# Designing a minibinder against a Dyella lysozyme inhibitor protein

The target is a C-type lysozyme inhibitor domain-containing protein from Dyella.

Target sequence: MRPCLRPLLRIAVFGLTALPPAAALAETQYLQPIPVDGSSARDYQCQGGKSLQVSYFNQRDGQSFAILTVGNKRLLFVDTVAASGVKYMAGRYTWWTKGERGDLYDALAGPNAAPMLSACMARATK

Starting binder: MKIYIMKVDEDTPPIPYVVEVPEDEEKSLEIIEELKKKFPDHLFARYFKQGGRPKVQVFNVEER

This is the structural model for those sequences.
């Protein structure tokens, strides 16, 4: 009598059945750097002895950006279409520039409210 | 829709980045939370249009 050695069909159970969390891996979208032509910081002097610094980041054929602090919060503003000047928006806030002047608006203050920072004039830089 | 991401650095000019995300709100929020974990020093803004009007939503509001 000989022992019959029959190889069993090996079920590859070690194929990891755990798909990675779909959200994390399906969203391995690469961050794409935006080709900014240049950046600048402008110091503004506003009514009431207030001041503001705004950092601008311009893209040749696309979106432009501004970073400024409102209260104690640094916010990323994104430009939007405006009839005149450049309107940068971040939620309820709008930084609206026309030439060397800018005004900072808060939509929650209502349509007739004065800007929260008014008549901000850019100082000469470089 | 697009998520704009910008690192605020004291020593170097920030470089803006963009990622295109699905329109699905739940998935886009998951992506934003994942990005915030990887990039805690960054500012985030979601740019989209509603009825042809541009809207900007801010996500990473941190107080110091």

Every structure and every effect on binding described here comes from computation, not from experiment.

## The binder's second and fourth strands

Val58, in the binder's fourth strand, rests against the target's Ala90. Does V58S sacrifice binding strength? No, predicted strength improves. Serine keeps that contact and adds a hydrogen bond to the backbone of target Leu76. A small hydroxyl probably suits this spot because it can satisfy a backbone group that valine cannot. This mutant becomes the parent, the design that receives the next substitutions.

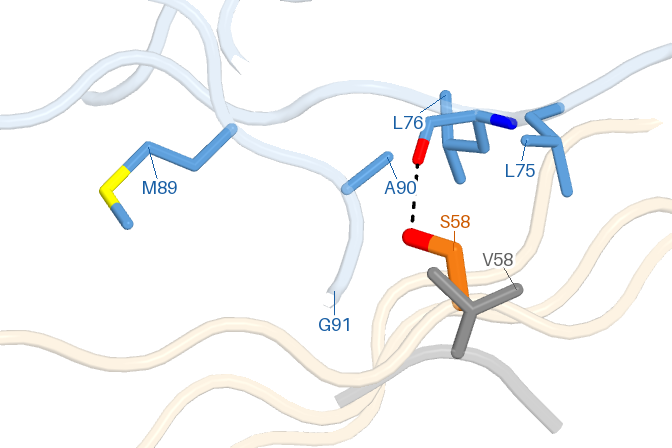
V58S near target Leu76 and Ala90, with the old side chain gray, the new one orange and target residues blue. Each close-up shows one of several predicted models, with close polar atoms joined by dashes; the text follows the consensus of the predictions, so the two can differ.

The binder's loop residue Val8 grazes target Ile67 and Arg74, while Val19 in the second strand leans on target Leu31. Is V8A+V19I tighter, looser or the same? About the same, as modelled. Ala8 still brushes Arg74, and the longer Ile19 also reaches target Tyr30, with no evident net benefit. The parent stays.

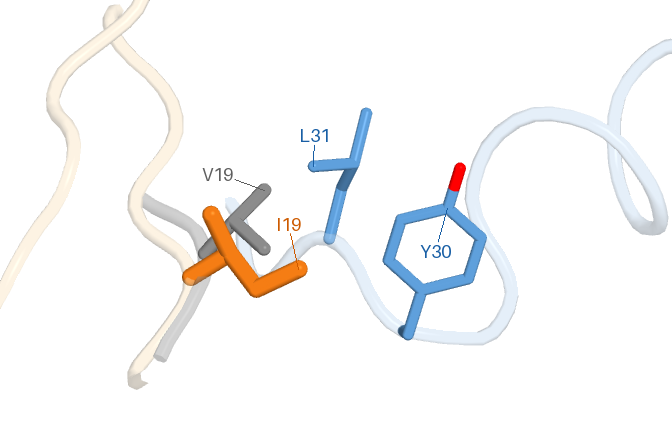
V19I beside target Tyr30 and Leu31.

Binder Val18 pairs its backbone with target Gln32 and touches Ile34, and Ser58 holds its bond to target Leu76. Does V18R+S58N strengthen or weaken the complex? It is predicted to weaken it. Arg18 adds a hydrogen bond to Gln32 and Asn58 preserves serine's contacts, but binder Asn60 loses touch with target Lys73 and Leu75. The larger asparagine may nudge that nearby loop, though either substitution could be responsible. Neither is kept.

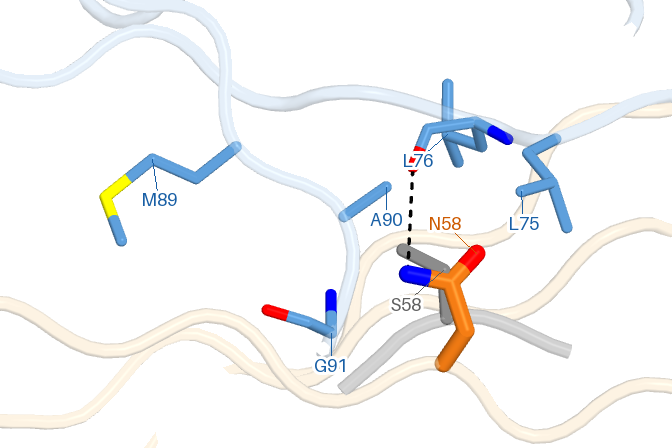
S58N with target Leu75, Leu76 and Ala90.

## The first strand, the helix and the tail

Tyr4, in the binder's first strand, lies against target Ile34, Gln63, Phe65 and Val78. The binder's helical Glu34 has no steady contact with the target. Is Y4H+E34Q a gain, a loss or a wash? A large predicted loss. The mutant cannot be placed on the target with confidence, so there are no new contacts to interpret. Losing tyrosine's broad ring is a plausible cause, but this pair cannot establish it.

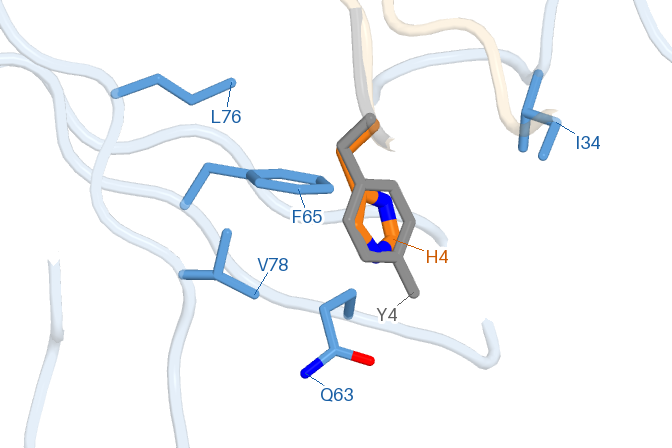
Y4H among target Ile34, Gln63, Phe65 and Val78.

Glu62, in the binder's tail, only skims target Asn72 and Lys73. If the binder carried E62N, would it bind more strongly? No, computed binding stays about the same. Asn62 finds no lasting partner, and the glutamate presumably contributes little in this parent, which remains in place.

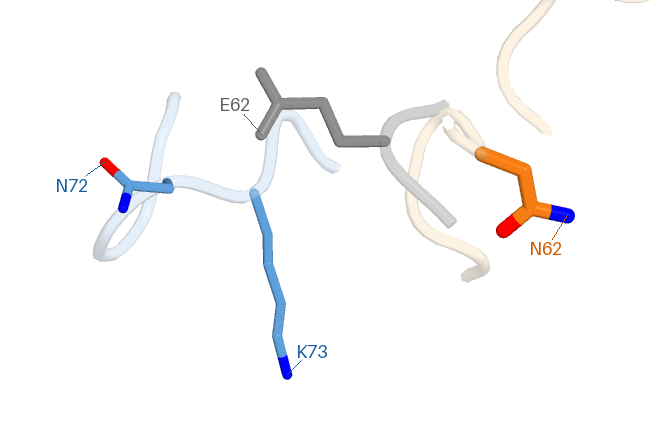
E62N near target Asn72 and Lys73.

Now pair the substitution of binder Tyr4, on its largely hydrophobic patch, with one at Lys27, a helix residue that makes no steady target contact. Does Y4H+K27D sacrifice binding strength? Yes, in the prediction it does. His4 retains only target Phe65, binder Pro16 loses its own contact with that ring, and Asp27 stays out of the interface. Histidine is smaller and more polar than tyrosine, so it probably covers the patch poorly. Both mutants carrying it fare worse, although neither tests it alone.

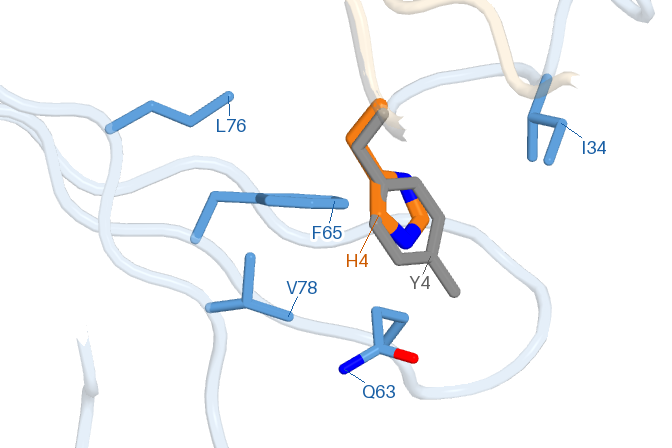
Y4H with target Phe65 and the surrounding Ile34, Gln63 and Val78.

## Facing the target's Leu76, Val78 and Thr80

Ala45, in the binder's third strand, sits against target Leu76. What is the verdict on A45T: tighter, looser or unchanged? Much looser, by prediction. Threonine actually adds a hydrogen bond to the Leu76 backbone and a contact with target Val78. Meanwhile, binder Tyr47 loses Val78, and binder Asn60 loses target Leu75. A branched side chain may crowd a space that fits only a methyl group, so that the new bond comes at the neighbours' expense. Alanine stays.

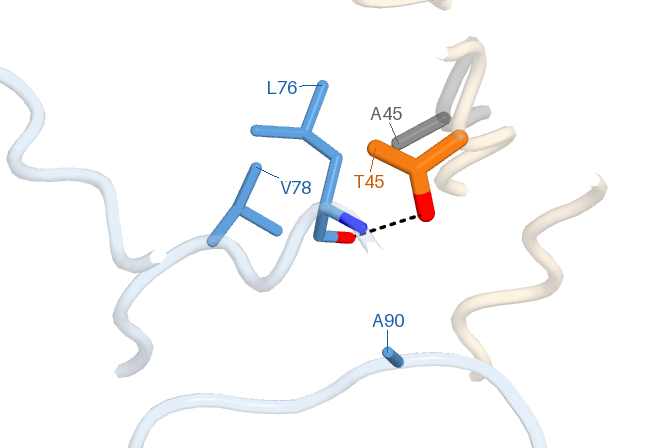
A45T beside target Leu76 and Val78.

Pro54, in the binder's fourth strand, meets target Thr80, whereas the binder's helical Leu35 has no steady target partner in this parent. Does L35I+P54N strengthen or weaken the complex? It weakens it greatly in the model, which yields no reliable arrangement of the two proteins. Proline's rigidity may help position the strand, or a β-branched isoleucine may disturb the helix. These possibilities cannot be separated, and both substitutions are dropped.

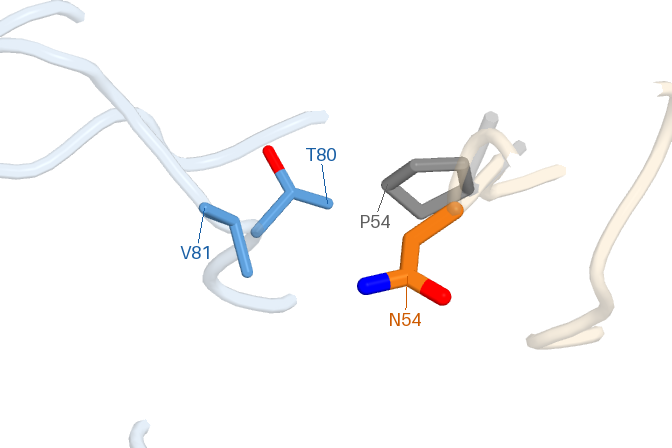
P54N near target Thr80 and Val81.

Tyr47, in the binder's third strand, presses on target Val78. Should we expect a gain, a loss or a wash from Y47H? A predicted loss. His47 makes only glancing contact with target Gln63, Val78 and Asp79. The smaller, more polar ring probably shields the valine less well, so tyrosine is retained.

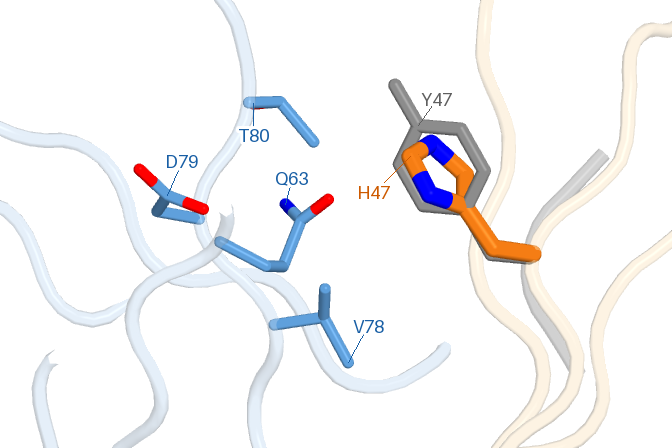
Y47H with target Gln63, Val78 and Asp79.

## The loops along the target's Gln32 and Arg74

The binder's third-strand Phe44 hardly reaches target Leu76, and its loop residue Asn60 lies on target Lys73 and Leu75. With F44V+N60P, would binding get stronger? Yes, it is predicted to. Val44 has no steady target contact, and Pro60 keeps both of asparagine's partners. Further along the binder, Glu62 forms a salt bridge with target Lys73, and Glu63 pairs its backbone with target Asn72. Proline may stiffen the tail in a useful shape, but the credit belongs to the pair. This mutant is the new parent.

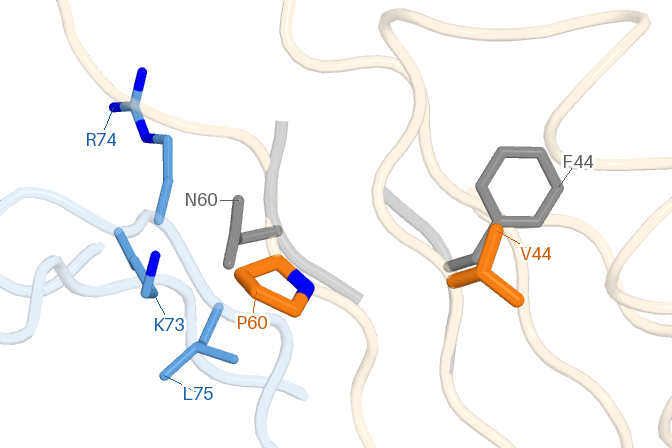
N60P and F44V, with target Lys73, Arg74 and Leu75.

Binder Val18 still shares a backbone bond with target Gln32 and touches Ile34. Does V18Y cost binding strength? No, modelled strength is preserved. Tyrosine keeps both interactions and also lies against Gln32, while binder Ile5 gains target Leu31. However, the binder's tail loses salt bridges to target Lys73 and Arg74. The gains and losses may cancel, and the parent is unchanged.

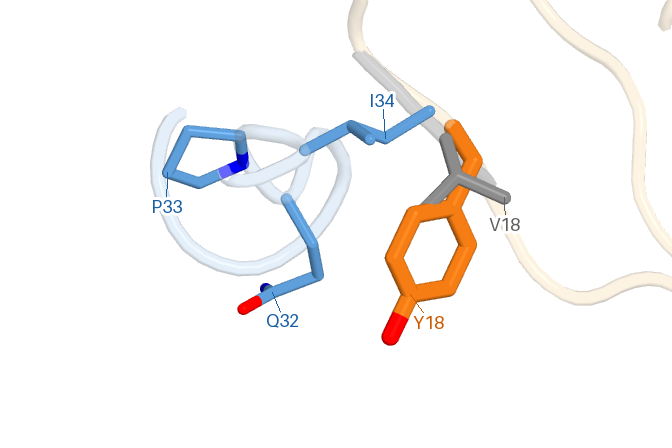
V18Y alongside target Gln32, Pro33 and Ile34.

In this parent, binder Val8 rests on target Arg74, and Val18 remains beside target Gln32 and Ile34. Is V8A+V18Y tighter, looser or the same? Tighter, according to the prediction. Tyr18 makes the contacts we just saw, and the backbone of Ala8 now hydrogen-bonds to Arg74. A shorter side chain may let the loop approach the arginine. Since V18Y alone is neutral on this parent, V8A appears to make the difference. Yet it brings no gain alongside V19I on the earlier parent, so its value probably depends on context. Both substitutions are carried forward.

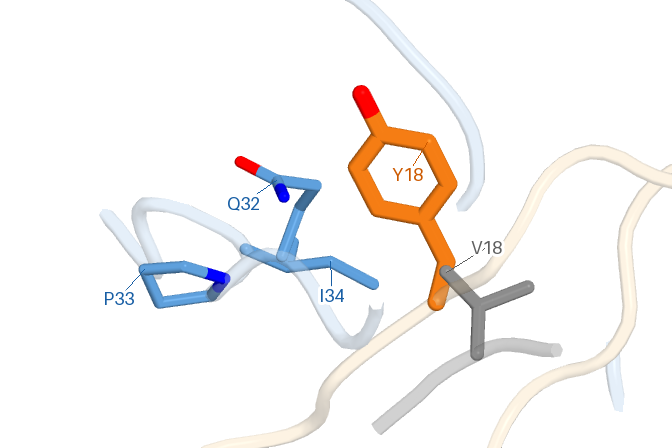
V18Y, here combined with V8A, against target Gln32 and Ile34.

## Around the target's Phe57, Phe65 and Lys73

The binder's first-strand Ile5 touches target Leu31. Its loop residue Pro16 pairs its backbone with target Ile34 and nestles among Ile34, Val36 and Phe65. Does I5M+P16L strengthen or weaken the complex? The prediction is a weaker complex. Both new residues keep the old partners, although binder Tyr4 loses target Gln63. The contacts explain little here, and the loss of proline's constraint on the loop is only a possible cause. The parent stays.

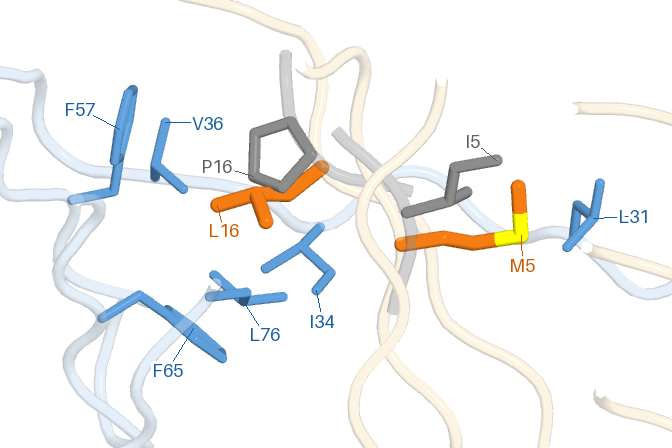
P16L and I5M, with target Leu31, Ile34, Val36 and Phe65.

Binder Glu62 now rests against target Lys73. Is E62Q a gain, a loss or a wash? A computed loss. Gln62 has no steady contact, and binder Val61 loses its backbone bond to target Arg74. The negative charge probably helps hold the tail near these basic residues. That would also fit the neutral result for E62N, made when the glutamate scarcely reached the target. Glutamate is kept.

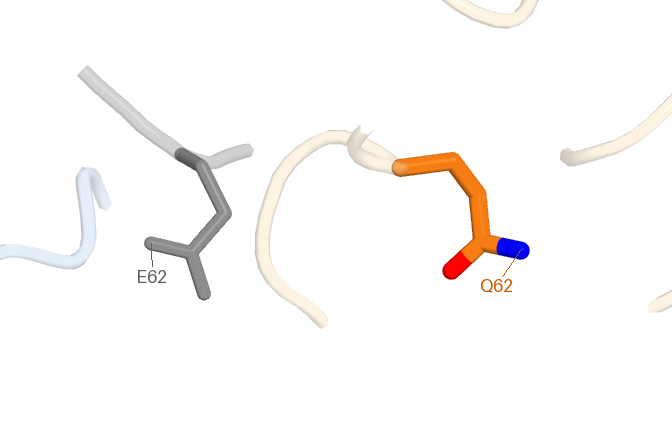
E62Q, with the old binder laid onto the new pose and no target residue close enough to draw.

Met6, in the binder's first strand, fits against target Phe57, Ile67 and Leu76, while the binder's helical Lys37 has no steady target contact. Would M6L+K37E make binding stronger? No, it is expected to stay about the same. Leu6 reaches the same residues, and Glu37 remains clear of the target. The patch seems to accept either hydrophobic side chain, and the parent is retained.

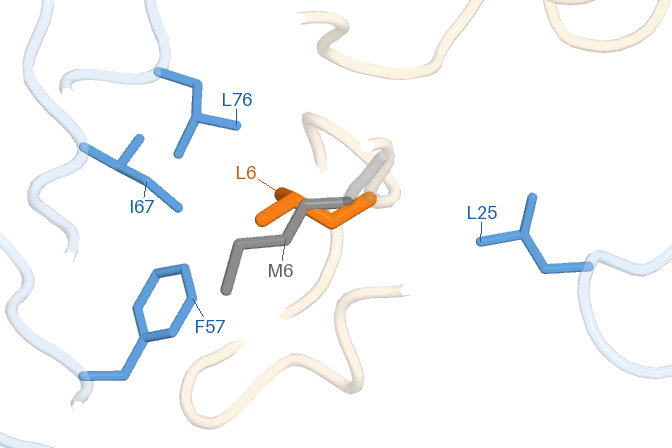
M6L among target Phe57, Ile67 and Leu76.

Binder Lys37 thus remains on the helix without a target partner. Does K37W sacrifice binding strength? No, predicted strength holds level. Tryptophan makes no steady contact either, presumably because this position lies outside the interface. The substitution is not adopted.

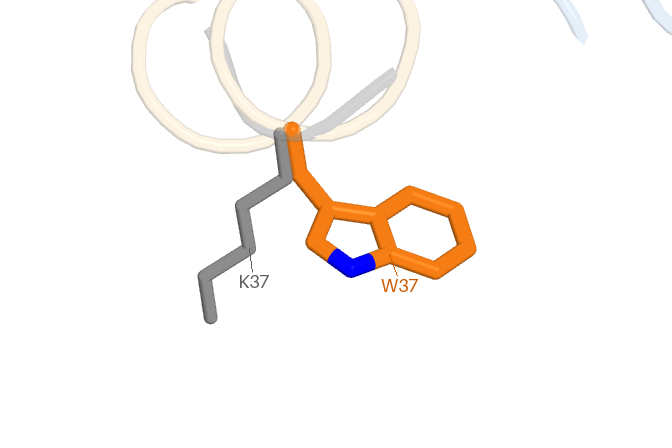
K37W, with the old binder laid onto the new pose and no target residue near enough to show.

## What the target asks of a binder

The best design carries V8A+V18Y+F44V+V58S+N60P. Its predicted binding is far better than that of the starting binder, and its interface is modelled with confidence.

Final binder: MKIYIMKADEDTPPIPYYVEVPEDEEKSLEIIEELKKKFPDHLVARYFKQGGRPKVQSFPVEER

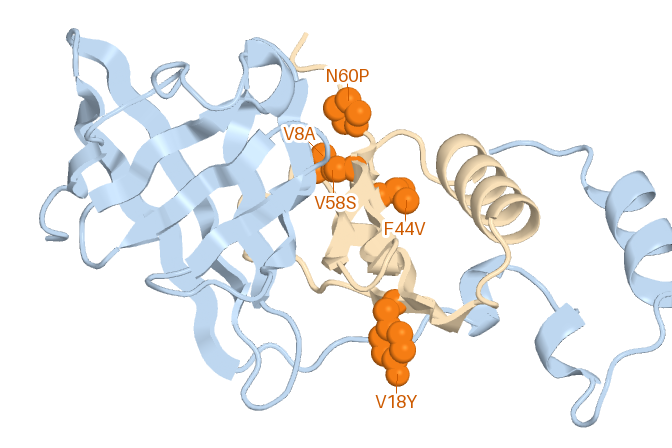
The whole final complex, with the target pale blue, the binder pale orange and the side chains that differ from the start as orange spheres.

The predictions favor a hydrophobic centre. Binder Tyr4 covers target Ile34, Phe65 and Val78, and methionine or leucine at binder position 6 meets target Phe57, Ile67 and Leu76. Binder Leu43 and a small Ala45 also rest on Leu76, while Val56 meets target Val78 and Met89.

Backbone hydrogen bonds secure the edges: binder Pro16 and Tyr18 pair with target Ile34 and Gln32, Val56 with Gly91, and Val61 and Glu63 with Arg74 and Asn72. The predictions also favor a small hydroxyl at binder position 58 and an acidic residue at 62 once the tail lies against target Lys73. Pro60 is favored together with Val44, and Ala8 together with Tyr18.

They argue against threonine at binder position 45, histidine at 47 and probably histidine at 4. Replacing binder Pro16 or Pro54 looks risky, though each is tested only in a pair, and the substitutions at binder position 37 offer nothing. An added hydrogen bond is not enough by itself: the predictions favor side chains that fit while leaving their neighbours' contacts in place.